Target, a Listeria RNA-binding protein: MIKVKSIHWLDEDAREADVVLTDGEYNVVCFSHPCEFTLNGVYNEIIYCFDPFDIFKLNQAEYSMEKPNDNQELSILKGKLIDVTDSIIQIGEFRIDISEGDISQDIHEGDFVELKVHRIDTE

Starting nanobody, numbered sequentially: QLQLVESGGGLVQAGGSMRLSCAASGSDLGKFVGWHRQAPGKQRELVAAIARERTYYDDSVKGRFTISRDNTKNTVYLQMNSLKVEDTAVYYCARRNEDNQSELYWGQGTQVTVSS

This is the structural model for those sequences.
């Protein structure tokens, strides 16, 4: 179950916020506009990478969501491609749309991938 | 051979408006395209970007600048309103490089000068 862990308003009049979503194992900061979420609310949708890049196939199964210590604006994601047609990866309970990136033709459903992204958006 | 050509720059008084265009040829605009700017003595910074329907704006331009794209004309636009002297810069159109995703493919740039 994915829940809204926190909401940080960037522009309350425009309903722009950074929300932290959690499934209990992973936490992800997502941009939301308009943000209509409430603290502890349930999140049932996918999340969207805005301009994901450096997408490549991993040699082994890996799951992670990490921010490098020297660049907290960058997220490095590792997960399983569960839908090649719609370009969806899974990490924990999160389904993540990476269709805005360029996915190599040698990456197939069930493969594990690594990618970089600066912003992830809510539905 | 992808080519990005910016146009629409020039001299404008503070408070004025200007619309920049970036036309792609040889290939399409791709999935992600943005406008960057570089003021004298400063690093190049992302000003606005658009993927399919999702947009990004730097805090310094929110509410004043609007990015849009027309895929039928293979063109991305930056509408700049309420211009300030600090918006003076060379503006570059950029797209993700298909051969090296960690890099951007850059246009040649167009000068925008805002006078008081």
């Amino acid at each position: 179950m994915i829940k809204v862990k926190s909401i940080h308003w960037l522009d309350e009049d425009a309903r722009e916020a950074d929300v932290v979503l959690t499934d209990g194992e992973y936490n992800v900061v997502c941009f939301s506009h308009p943000c209509e979420f409430t603290l502890n609310g349930v999140y049932n949708e996918i999340i969207y990478c805005f301009d994901p890049f450096d997408i490549f196939k991993l040699n082994q199964a890996e799951y992670s969501m990490e921010k490098p210590n020297d660049n907290q604006e960058l997220s490095i994601l590792k997960g399983k491609l569960i839908d090649v047609t719609d370009s969806i990866i899974q990490i924990g309970e999160f389904r993540i749309d990476i269709s805005e990136g360029d996915i190599s033709q040698d990456i197939h459903e069930g493969d594990f991938v690594e990618l970089k992204v600066h912003r992830i958006d809510t539905e | 051979q992808l080519q990005l050509v910016e146009s629409g720059g020039g001299l404008v008084q503070a408070g004025g408006s200007m619309r920049l265009s970036c036309a792609a040829s040889g290939s399409d605009l791709g999935k992600f395209v943005g406008w960057h700017r570089q003021a004298p003595g400063k690093q190049r910074e992302l000003v606005a970007a658009i993927a399919r329907e999702r947009t990004y704006y730097d805090d310094s331009v929110k509410g004043r600048f609007t990015i849009s794209r027309d895929n039928t004309k293979n063109t991305v636009y930056l509408q700049m309103n309420s211009l300030k002297v600090e918006d003076t810069a060379v503006y570059y159109c950029a797209r993700r490089n298909e051969d090296n995703q960690s890099e951007l493919y850059w246009g040649q740039g167009t000068q925008v000068t805002v006078s008081s």

All structures and binding changes here are computed predictions, not laboratory measurements.

## Design 1: K31N/I50R

Binder K31, in CDR1, rests against target E100 and hydrogen-bonds to the backbone of S99 and G101; binder I50, in CDR2, has no consistent contact. Predicted affinity decreases, and the parent sequence stays. No reliable placement emerges to explain why.

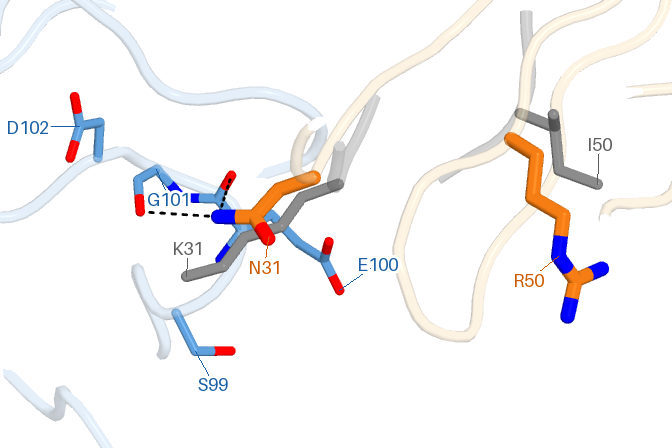
K31N/I50R near target S99 to D102, with old side chains gray, new ones orange and target residues blue. These views use one predicted model apiece and draw its polar contacts as dashes; the text goes by what most predictions agree on, which may be fewer bonds.

## Design 2: K31N/V33P

The same edit beside target E100 is paired with one at V33, a CDR1 residue without lasting contacts. Predicted affinity is essentially unchanged, and neither edit is kept. N31 hydrogen-bonds to target D102 and the backbone of E100 and G101, and CDR3 gains contacts, so extra contacts need not bring an advantage.

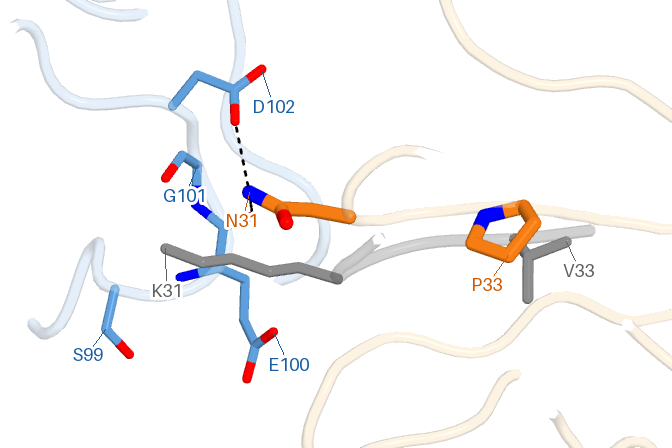
K31N/V33P with target S99 to D102.

## Design 3: F32V

Binder F32, in CDR1, lies against target F50 and D51. The modelled interface improves greatly, and this becomes the parent sequence. Valine keeps only the D51 contact, suggesting that the ring crowds this spot and a smaller side chain lets neighbouring loops settle.

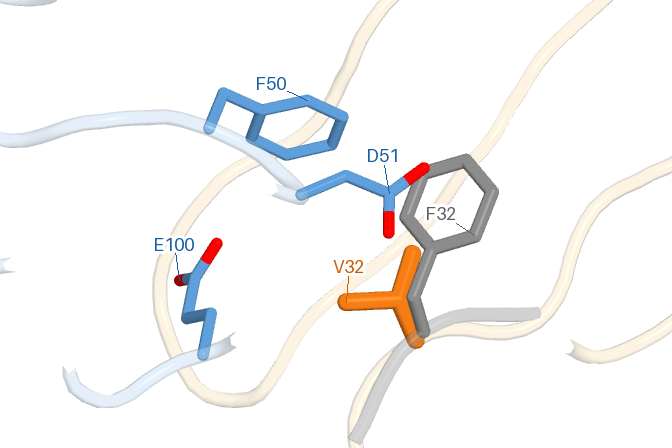
F32V with target F50, D51 and E100.

## Design 4: V32F/Q101R

Binder V32 touches target D51, while Q101, in CDR3, contacts target F53 and D54 and hydrogen-bonds to the backbone of D54 and D102. The pair is predicted to diminish binding sharply and is dropped. The binding mode is uncertain, but restoring phenylalanine could account for the loss without arginine contributing.

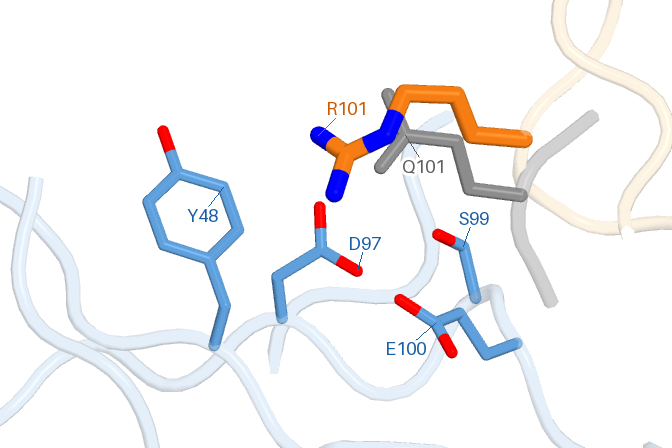
Q101R with target Y48, D97, S99 and E100.

## Design 5: R54S

In CDR2, R54 lies along target Y48 and F50 and forms a salt bridge with D121. The predicted effect is negative, so R54 stays. Serine retains only the F50 contact, probably because it lacks the reach and charge to pair with the aspartate.

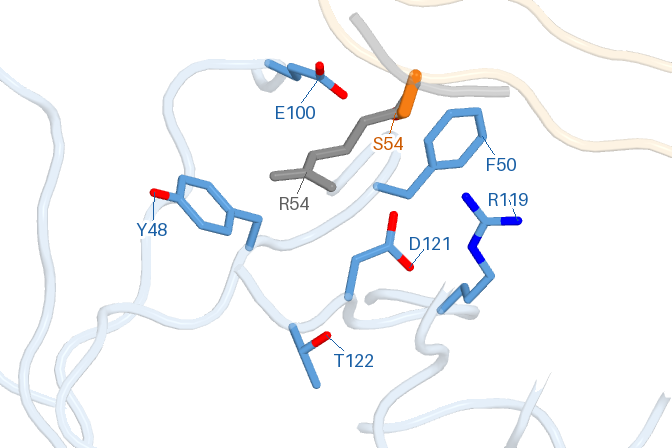
R54S with target Y48, F50 and D121.

## Design 6: R54Q/Y56N

Both CDR2 residues contact target F50, and R54 also reaches target Y48 and D121. The modelled interface deteriorates, leaving the parent sequence in place. Both replacements still touch F50, and N56 hydrogen-bonds to target R119. As with serine, the missing salt bridge is a plausible cost.

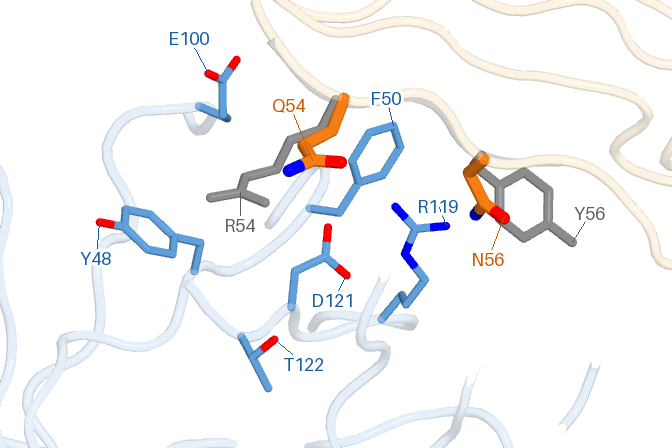
R54Q/Y56N with target F50, R119 and D121.

## Design 7: Y56D/R96G

Binder Y56 leans on target F50; R96, in CDR3, contacts target F53 and forms a salt bridge with D51. These edits are expected to reduce affinity greatly and are discarded. No dependable pose results. Adding negative charge while removing positive charge probably suits this acidic surface poorly.

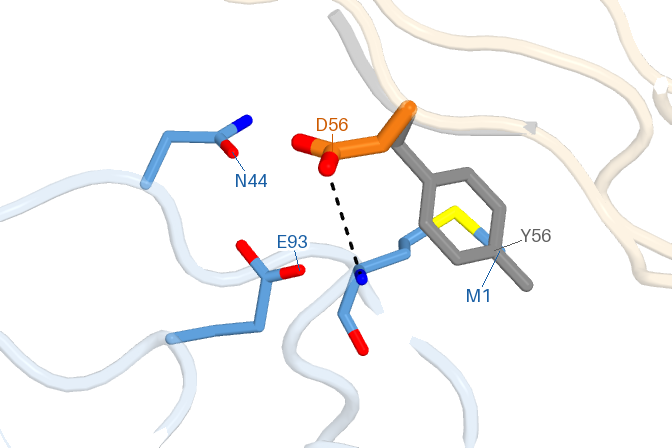
Y56D with target M1, N44 and E93.

## Design 8: R54I/Q101Y

Binder R54 pairs with target D121, and binder Q101 bonds to the target backbone at D54 and D102. Predicted affinity decreases steeply, and neither edit is retained. The new contacts are uncertain; losing polar anchors in two loops may be responsible.

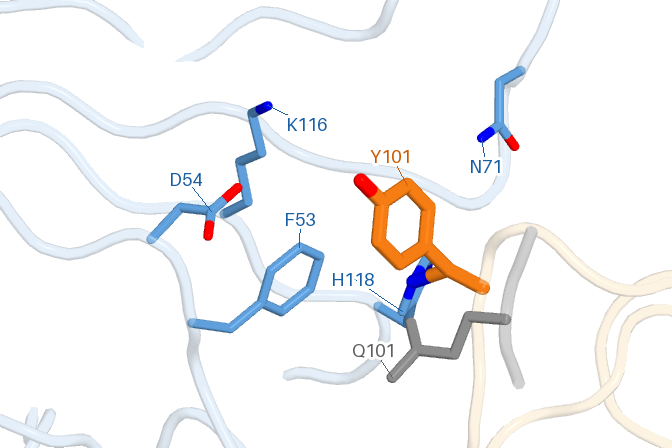
Q101Y with target F53, D54 and H118.

## Design 9: I50E

Binder I50 only grazes target F50. The predicted effect is strongly negative, so isoleucine stays. Glutamate grazes F50 too, while binder Q101 loses its hydrogen bond to the target D54 backbone. The local contacts do not explain so large a change.

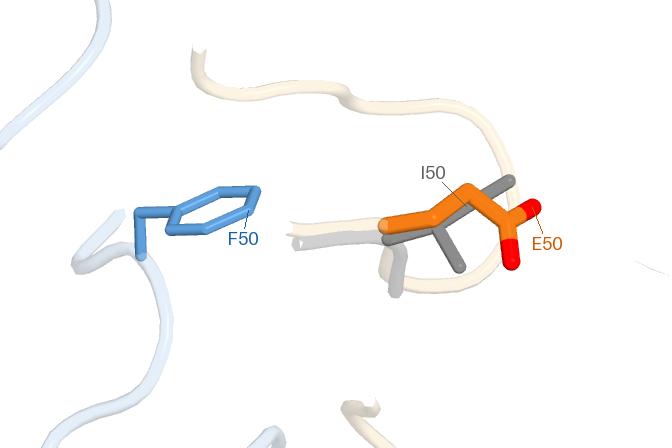
I50E with target F50.

## Design 10: R96Y

This edit replaces the arginine spanning target D51 and F53. It is predicted to diminish binding severely and is rejected. The nanobody cannot be placed reliably. A ring might suit F53 but cannot form a salt bridge with D51, which suggests that the charge matters.

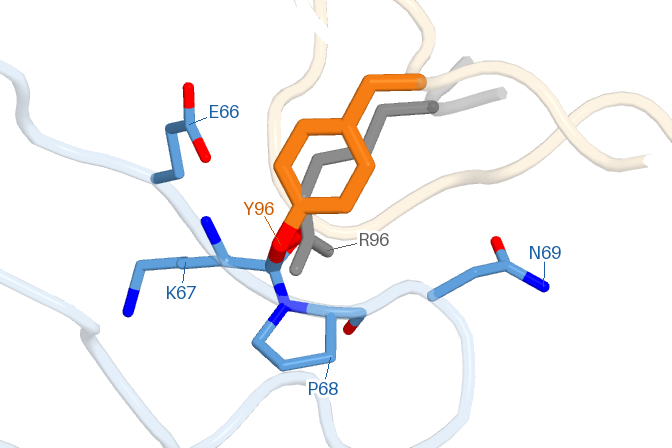
R96Y with target E66 to N69.

## Design 11: V32F/E98G

Binder V32 contacts target D51, and E98, in CDR3, brushes target D102. The modelled interface deteriorates markedly, and the parent sequence stands. F32 again meets target F50 and D51, binder A49 loses its F50 contact, and G98 has no stable partner. Crowding by phenylalanine fits design 3, though glycine may also loosen CDR3.

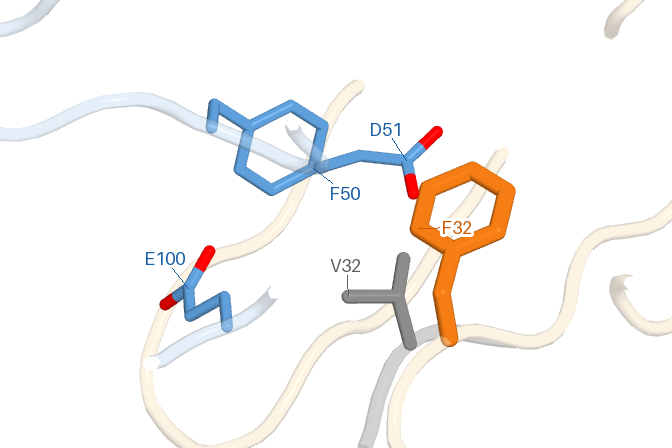
V32F with target F50, D51 and E100.

## Design 12: S102M

In CDR3, S102 hydrogen-bonds through its backbone to target D54. Predicted affinity decreases substantially, so serine remains. Methionine lies against target F53 and D54 without that bond; accommodating its longer side chain may pull the backbone out of position.

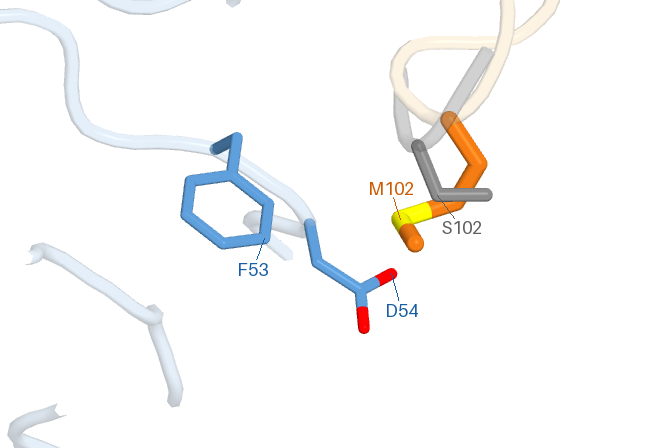
S102M with target F53 and D54.

## Design 13: Y56V

Binder Y56 sits against target F50. The edit is expected to reduce affinity considerably and is not kept. Valine still touches F50, but neighbouring binder T55 loses its backbone hydrogen bond to target R119. The branched side chain may shift this stretch of CDR2.

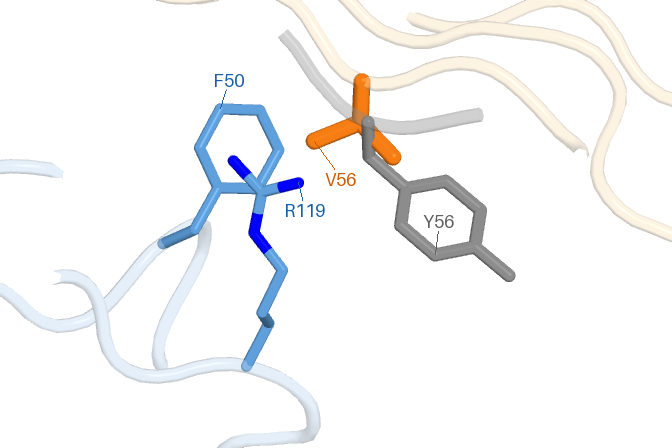
Y56V with target F50 and R119.

## Design 14: K31N/Q101S

Binder K31 bonds to the target backbone at S99 and G101, and binder Q101 does so at D54 and D102. The pair is predicted to boost binding, and both edits enter the parent sequence. N31 contacts target E100 and bonds to its backbone; S101 keeps the target F53 contact and D54 bond. Binder R54 leaves target Y48. Shorter polar side chains may fit more easily, but neither edit is tested alone.

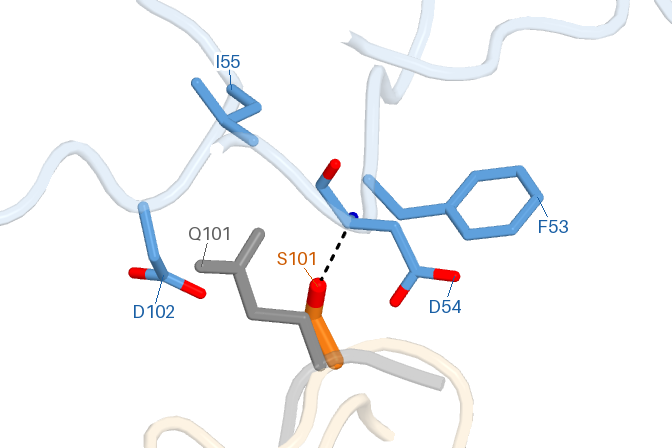
Q101S with target F53, D54 and D102.

## Design 15: A49W/A51H

These CDR2 alanines touch target F50 and E100, respectively. The predicted effect is heavily negative, and both alanines stay. No trustworthy pose is found, possibly because there is too little room for one or both rings.

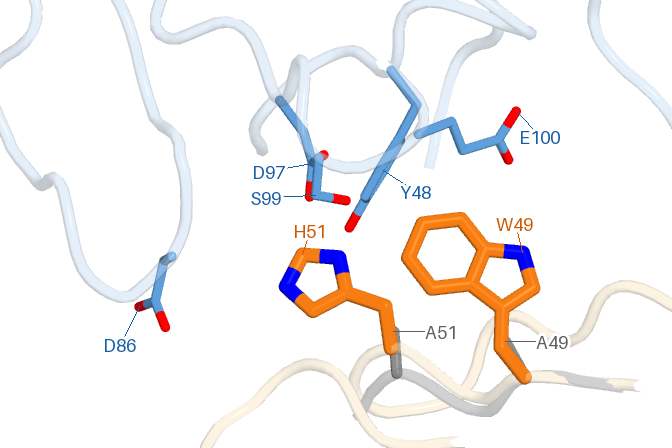
A49W/A51H with target Y48, S99 and E100.

## Design 16: S101N

Binder S101 touches target F53 and bonds to the D54 backbone. The modelled interface deteriorates sharply, so serine is retained. Asparagine loses both interactions and merely skims D54. Since the longer glutamine makes both, geometry is a likelier cause than size alone.

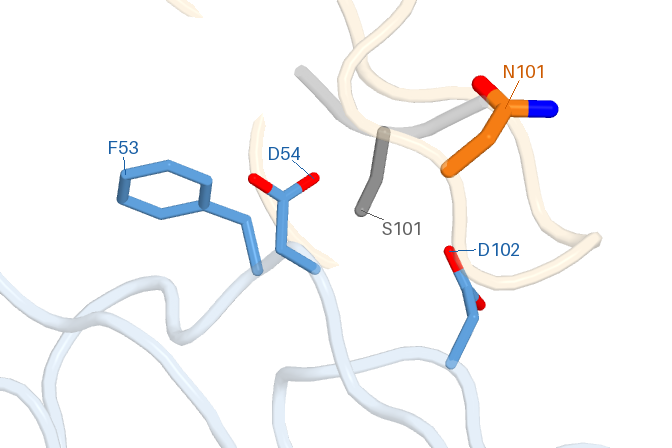
S101N with target F53, D54 and D102.

## Design 17: R96W

Binder R96 still lies against target F53 and pairs with D51. Predicted affinity decreases greatly, and the edit is dropped. As with tyrosine, the placement is unreliable, reinforcing the inference that aromatic bulk cannot replace the salt bridge.

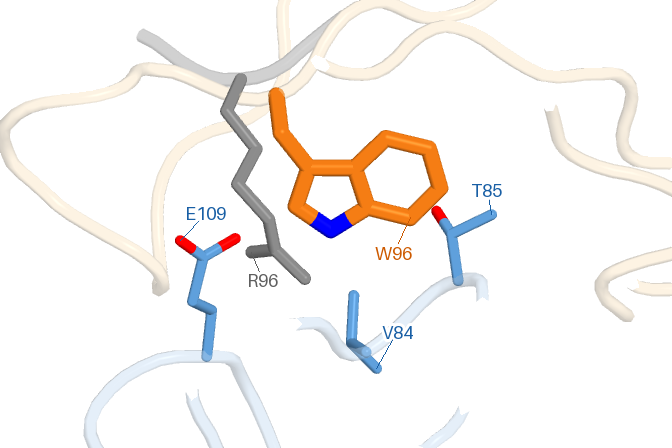
R96W with target V84, T85 and E109.

## Design 18: N31Y/R96Y

Binder N31 bonds to the target E100 backbone, and R96 engages target D51 and F53. The pair is expected to reduce affinity severely and is set aside. Its contacts are uncertain. R96Y alone has a similar predicted cost, so little can be concluded about N31Y.

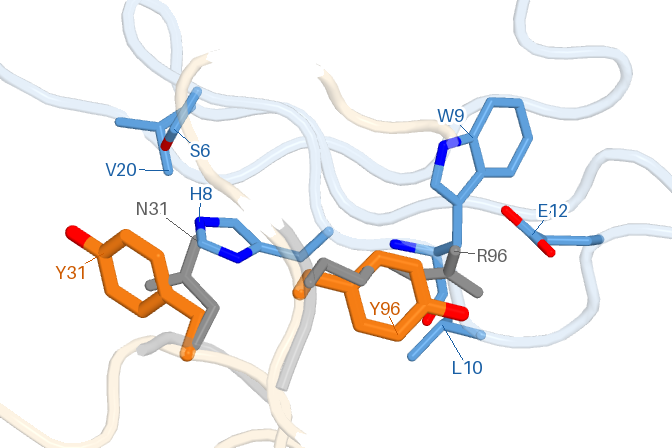
N31Y/R96Y with target H8, W9 and E12.

## The resulting nanobody

The best design carries K31N/F32V/Q101S: QLQLVESGGGLVQAGGSMRLSCAASGSDLGNVVGWHRQAPGKQRELVAAIARERTYYDDSVKGRFTISRDNTKNTVYLQMNSLKVEDTAVYYCARRNEDNSSELYWGQGTQVTVSS

Its interface is confidently modelled, and predicted affinity increases greatly over the start.

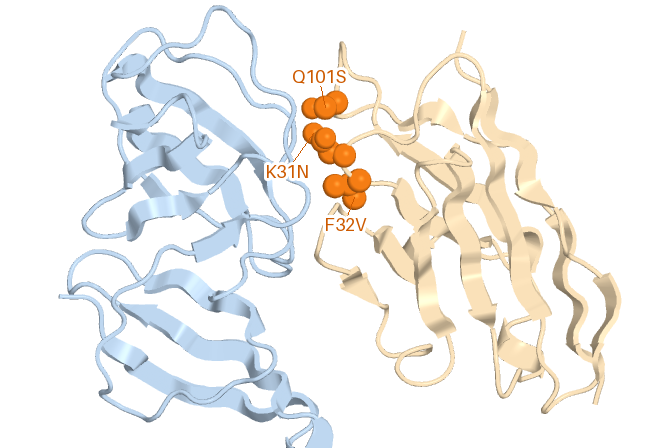
The whole complex, with the target pale blue, the binder pale orange and the K31N/F32V/Q101S side chains as orange spheres.

## What this target wants

The predictions favor arginines that pair with the target's acids while lying against its aromatic rings. Binder R96 serves target D51 and F53. Binder R54 covers target F50, bonds to the C49 backbone and forms salt bridges with E100 and D121, despite the like charge of target R119 nearby. Binder Y56 also covers F50, the binder T55 backbone bonds to R119, and framework K62, never edited, pairs with target E16.

Around these anchors, the predictions favor compact binder residues: valine at 32, alanines at 49 and 51, and serines at 101 and 102, which hydrogen-bond with target D54. N31 is favored in combination with S101. They argue against removing either arginine, placing phenylalanine at 32 or rings at 49 and 51 together, and edits such as I50E, Y56V, S101N and S102M, which keep some contact but cost a hydrogen bond involving the backbone.